# Side-chain substitutions in a minibinder against a MoaD/ThiS family protein

The target is a MoaD/ThiS family protein from Burkholderia.

Target sequence: MAHLFFAASIQRHIETPEREIDARSVGEAFDTVFGEHPRLRGYILDDQGALRKHLSVFIDGQPIRDRQHLSDELGDASRVYVVQALTGG

Starting binder sequence: SDDDEEENLRAFMRMMREKKERQRRRGGKAARRALRRFFKLLARLLSDKNREEFKAFFRRLMQ

In silico complex, binder last:
């Protein structure tokens, strides 16, 4: 199962910021979480279903390759981090 | 917020530790290059204050 982590700014919208999810792709993992937390979709994805520009997603220490369709594959030990880029203060 | 910036910093430190563990079985130079490259990627996403703290963490991690 893949391990999915959300940064604190996103955690405000979910009860469990760390999840083990049975998914073959980033998009599939996100769909599982969105089913549990429907409002989260708008915080993560734009109207076209692509990853919003202020977010970054990393799989096992590598940025995802497909921000538009989230087709990056996940394995049983994959660790996925979803973080919000900082605008600076 | 400041709390969000601190949580991102903690997440980035966690990601670096995990990547170092994955790189443990590789050769020393190749592993160090991969870690430095990932550090640079993450550092660009931090505020100036947190970036300096992240740099100090990275130096300790690589010792």
């Amino acid at each position: 199962m893949a391990h999915l982590f959300f940064a604190a700014s996103i955690q405000r919208h979910i009860e469990t910021p760390e999840r083990e999810i049975d998914a073959r792709s980033v998009g599939e993992a996100f769909d599982t979480v969105f089913g549990e937390h429907p409002r989260l979709r708008g915080y993560i994805l734009d109207d076209q279903g692509a990853l919003r520009k202020h977010l970054s997603v990393f799989i096992d220490g590598q940025p995802i390759r497909d921000r538009q369709h989230l087709s990056d594959e996940l394995g049983d030990a994959s660790r996925v981090y979803v973080v919000q880029a900082l605008t600076g203060g | 917020s400041d709390d969000d910036e601190e949580e991102n910093l903690r997440a980035f430190m966690r990601m670096m530790r995990e990547k170092k563990e994955r790189q443990r079985r590789r050769g020393g130079k190749a592993a160090r290059r991969a870690l430095r490259r990932f550090f640079k990627l993450l550092a660009r996403l931090l505020s100036d204050k947190n970036r300096e703290e992240f740099k100090a963490f990275f130096r300790r991690l690589m010792q």

All structures and binding effects described here are computed, not measured.

Variant 1. The substitution E18M replaces a glutamate in the binder's first helix that lies against target R79 and Y81, forming a salt bridge with the arginine and a hydrogen bond with the tyrosine. Built from the starting design, this variant is predicted to be by far the weaker binder. It has no reliable placement on the target. Methionine can make neither polar interaction as glutamate does, which probably explains the loss. The starting design remains the current lead.

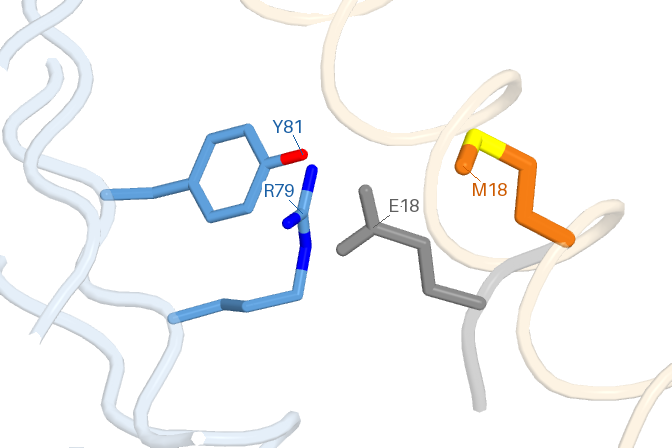
E18M is overlaid on the earlier design's pose near target R79 and Y81, with the old side chain gray, the new one orange and target residues blue. Here and below, any dashes link polar atoms that lie close in one sampled model; the description keeps to bonds found in a majority of the models.

Variant 2. E5D shortens a first-helix glutamate that rests on target L86. This substitution is predicted to weaken the interaction, and it is dropped. Aspartate still reaches L86, but binder R14 loses its packing on target Y81 and binder K19 its hydrogen bond to the target G61 backbone, while binder R22 gains one to the target A77 backbone. A small shift of the whole helix may be responsible.

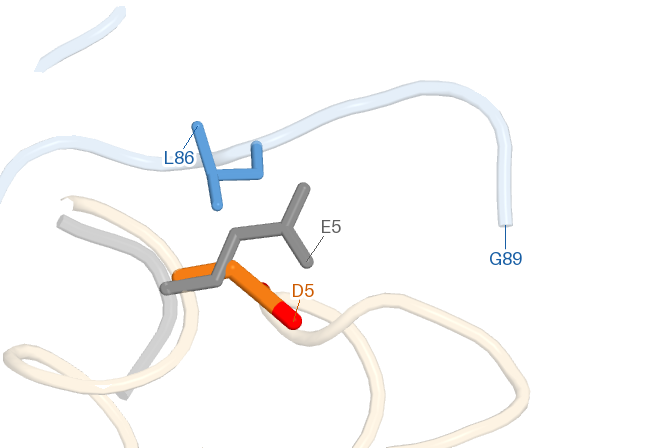
E5D is shown with target L86 and G89.

Variant 3. D4N removes the charge from a first-helix aspartate that touches target S9 and forms a salt bridge with target R12. Compared with the current lead, it produces looser predicted binding and is not kept. Asparagine preserves the S9 contact, but the salt bridge disappears, as does the bond from binder K19 to target G61. Since the two side chains are similar in size, the missing charge is the likely cause.

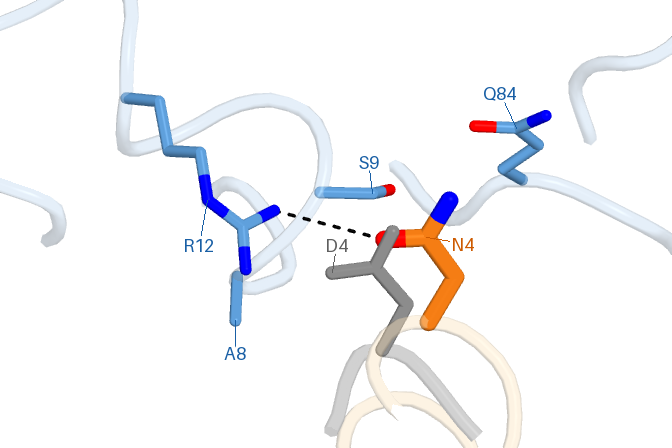
D4N is shown with target A8, S9, R12 and Q84.

Variant 4. R14W replaces a first-helix arginine that contacts target F5 and Y81, hydrogen bonds to Y81 and pairs with the target's own E18, although it also lies near the like-charged target R79. The variant is modelled as a much weaker binder than the current lead, which stays. No dependable bound arrangement emerges. Tryptophan removes a possible repulsion, but losing the salt bridge and adding a rigid ring plausibly cost more.

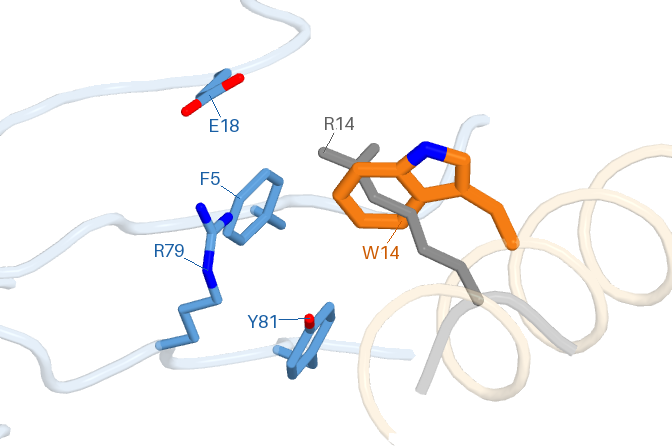
R14W is shown with target F5, E18, R79 and Y81.

Variant 5. R14Y puts a different ring at the same site beside target F5 and Y81, while R22E reverses the charge of a first-helix arginine paired with target D60. Together they are predicted to weaken the interaction greatly, and neither is retained. The complex is too uncertain to read contacts from. Glutamate would be expected to repel D60, and tyrosine cannot form a salt bridge with target E18, so either change could be responsible.

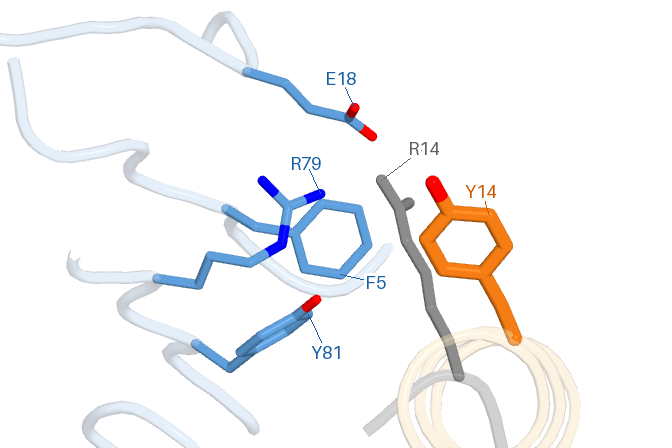
R14Y is shown with target F5, E18, R79 and Y81.

Variant 6. D4E keeps the negative charge next to target S9 and R12 but lengthens the side chain by one carbon. Against the current lead, it gives far looser computed binding and is discarded. The binder cannot be placed with confidence. Taken with D4N, this suggests that the position needs both the charge and the short reach of aspartate.

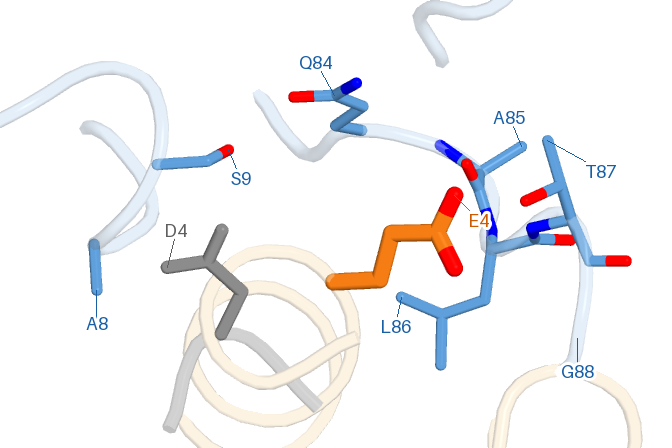
D4E is overlaid on the earlier design's pose near target A8, S9 and Q84 through G88.

Variant 7. L46Y alters a binder loop residue that has no lasting contact with the target. The resulting variant is predicted to bind much more weakly, so the current lead is unchanged. Its position on the target is uncertain, and contacts do not explain the result. One possibility is that leucine supports the binder's own fold.

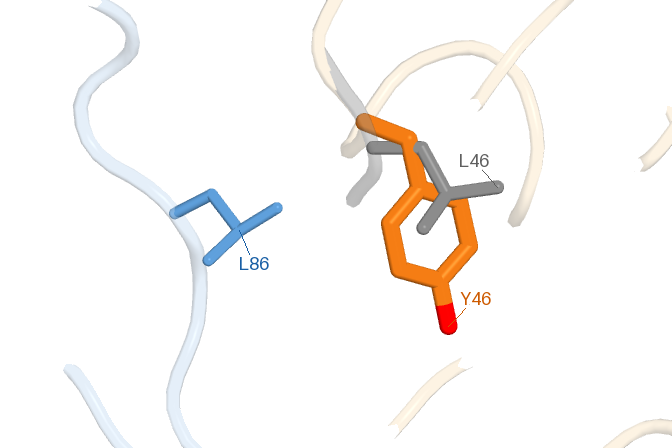
L46Y is overlaid on the earlier design's pose near target L86.

Variant 8. A11M enlarges a first-helix alanine that only grazes target Y81. The substitution is predicted to strengthen the interaction, and this variant becomes the current lead. Methionine settles against target A7 and Y81, while binder D4 loses its contact with target S9 and binder R14 its packing on Y81. The flexible, nonpolar chain probably fills space that alanine leaves empty, burying more hydrophobic surface.

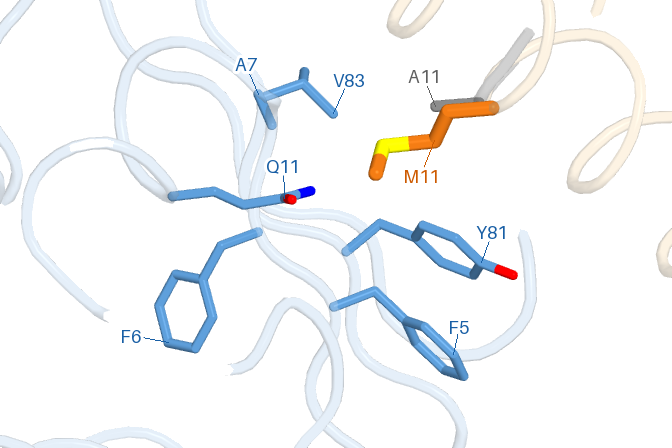
A11M is shown with target F5, F6, A7, Q11, Y81 and V83.

Variant 9. E18K reverses the binder charge facing target R79 and Y81, and S47Y enlarges a loop serine that brushes target L86. Compared with the current lead, now carrying M11, the pair produces much looser predicted binding and is set aside. Y47 hydrogen bonds to the L86 backbone and touches target G88, but K18 puts a positive charge beside R79 and no longer holds Y81. The charge reversal is the likelier culprit, given E18M, though it is not tested alone.

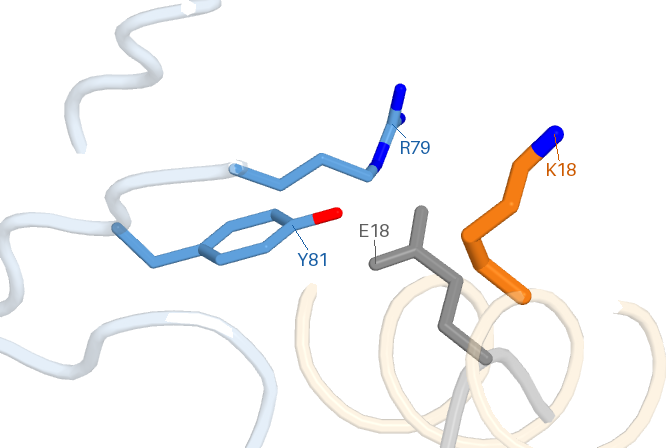
E18K is shown with target R79 and Y81.

Variant 10. E5Q neutralizes the binder glutamate on target L86, and E18Y replaces the one that engages target R79 and Y81. Built from the current lead, this variant is expected to be the far weaker binder and goes no further. Q5 still touches L86. Y18 lies against R79 and hydrogen bonds to it, but lacks the salt bridge and the Y81 contacts. A neutral hydrogen bond seems a poor replacement for the charge pair, although Q5 may contribute.

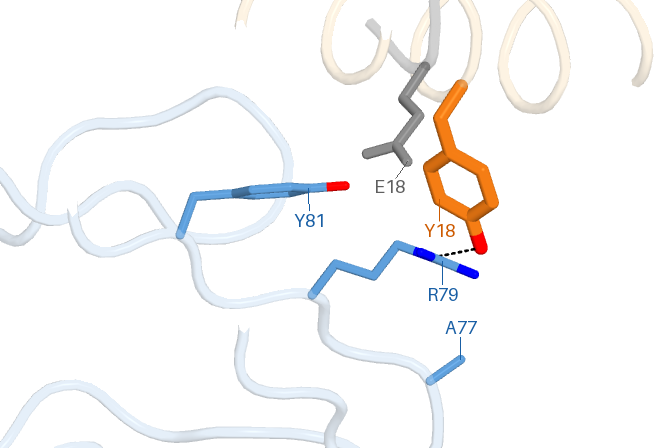
E18Y is shown with target A77, R79 and Y81.

Variant 11. K49S changes a lysine in the binder's third helix that makes no persistent target contact. In the prediction, it leaves the interaction essentially alone, and the current lead keeps its lysine. Serine does not engage the target either, which probably explains why the exchange matters so little.

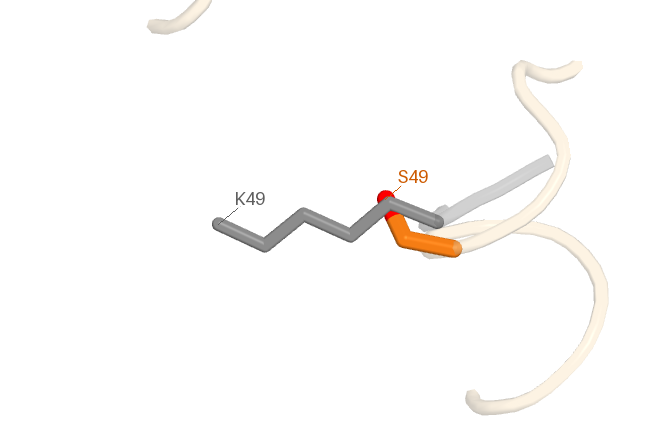
K49S is shown with no target residue close enough to be drawn.

Variant 12. M15W enlarges a first-helix methionine nestled against target F58 and Y81, and R22S removes the arginine paired with target D60. Relative to the current lead, they produce far looser modelled binding, and both are dropped. W15 leaves F58 and lies on target F5, Y81 and V83, while S22 has no stable partner. Binder M11 loses its packing on Y81, and binder E18 its packing on target R79. The bulky ring may displace the helix, but its effect cannot be separated from that of the lost salt bridge.

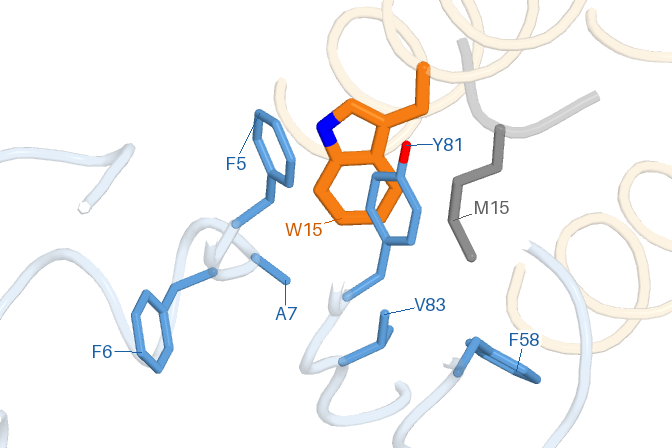
M15W is shown with target F5, F6, A7, F58, Y81 and V83.

Variant 13. R14M replaces the arginine that, in the current lead, touches target F5 and hydrogen bonds to target Y81, while F38H changes a second-helix phenylalanine lying on target F58 and G61. This variant is predicted to be much the weaker binder and is not adopted. M14 contacts Y81 without the hydrogen bond. H38 keeps both neighbors and adds a hydrogen bond to the G61 backbone. Losing arginine's polar group, placing a polar ring against F58, or both may outweigh that new bond.

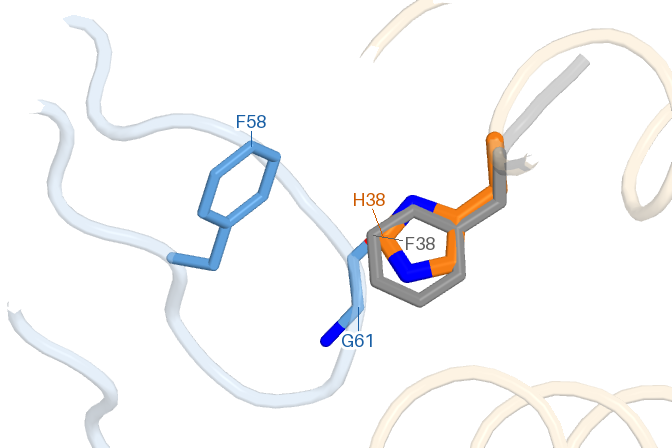
F38H is shown with target F58 and G61.

Variant 14. E5A trims the binder side chain resting on target L86, and F38M replaces the ring against target F58 and G61 with a flexible chain. Their predicted effect is to weaken the interaction, so the current lead stands. A5 scarcely reaches L86, and M38 keeps G61 but loses F58. Thinner packing at either site could account for the decline.

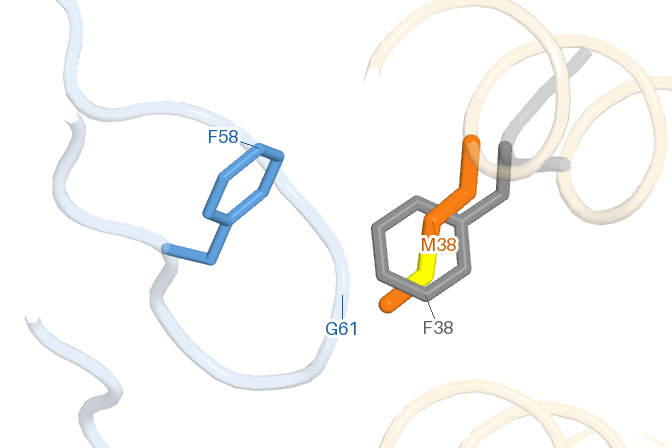
F38M is shown with target F58 and G61.

Variant 15. N8Q lengthens a first-helix asparagine that hydrogen bonds to the target Q84 backbone in the starting design, but only skims target A7, A8 and L86 in the current lead. The substitution produces tighter predicted binding and joins M11 in the current lead. Q8 makes the bond to Q84, and binder D4 regains its contact with target S9. The extra carbon probably lets the same amide group reach the backbone more easily.

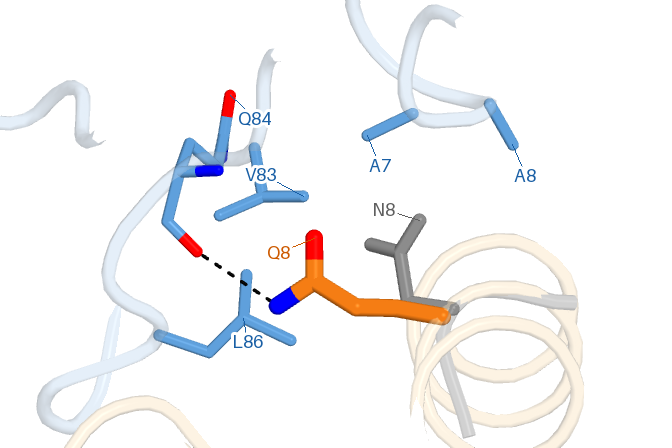
N8Q is shown with target A7, A8, V83, Q84 and L86.

Variant 16. K19H replaces a first-helix lysine that touches target G61 and hydrogen bonds to its backbone, while F38L exchanges the ring on target F58 and G61 for a branched chain. Built from the current lead, this variant is predicted to be the stronger binder, and both substitutions are kept. H19 touches G61 without the hydrogen bond, L38 retains F58 and G61, and binder L45 comes off F58. These contacts do not explain the gain. The new residues may fit better around G61, but neither can be credited alone.

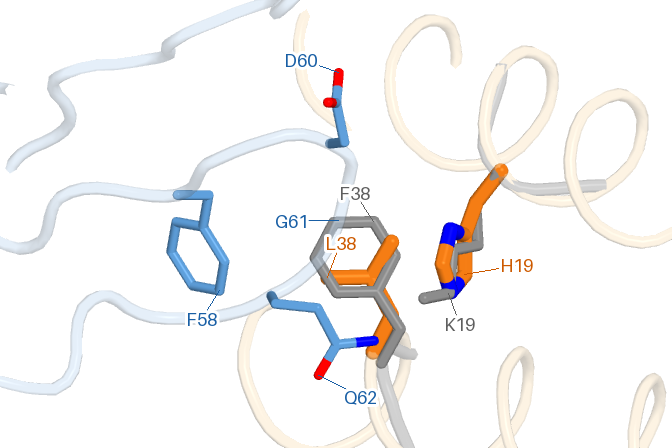
K19H and F38L are shown with target F58, D60, G61 and Q62.

The best design overall is variant 16, which carries N8Q, A11M, K19H and F38L. It is predicted to bind far better than the starting design, and its interface is modelled with confidence.

Final binder sequence: SDDDEEEQLRMFMRMMREHKERQRRRGGKAARRALRRLFKLLARLLSDKNREEFKAFFRRLMQ

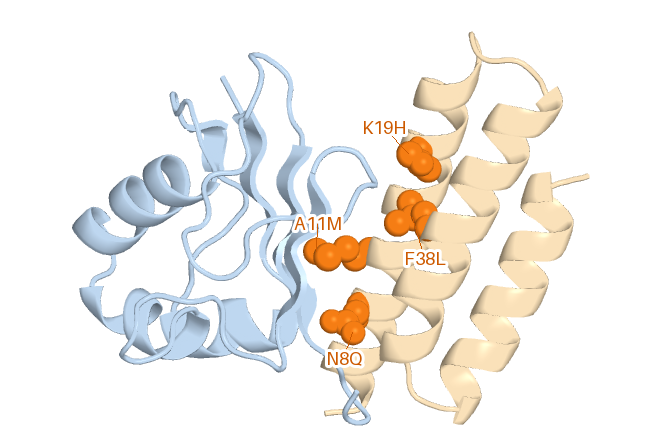
The whole final complex is shown with the target pale blue, the binder pale orange and the side chains that differ from the start as orange spheres.

Against this target, the predictions favor a nonpolar center bordered by matched charges. Binder M11, F12 and M15 cover target A7, F58, Y81 and V83, with methionine preferred over alanine at position 11. Binder L38, L41 and L42 gather around target F58. Leucine at 38 is favored together with histidine at 19, whereas histidine or methionine at 38 and tryptophan at 15 appear only in pairs with weaker predicted binding.

Around that center, the predictions favor a short aspartate at binder position 4 for target R12, glutamate over aspartate at 5 beside target L86, glutamine at 8 for the target Q84 backbone, and glutamate at 18 for target R79 and Y81. Arginine at 22 suits target D60, though it is never changed alone. Binder R14 also seems worth keeping: it is not among the final design's steady contacts, yet every variant replacing it fares far worse. The predictions argue against neutralizing or reversing the salt-bridging charges, placing large rings at position 14, and swapping the loop leucine at 46 for tyrosine.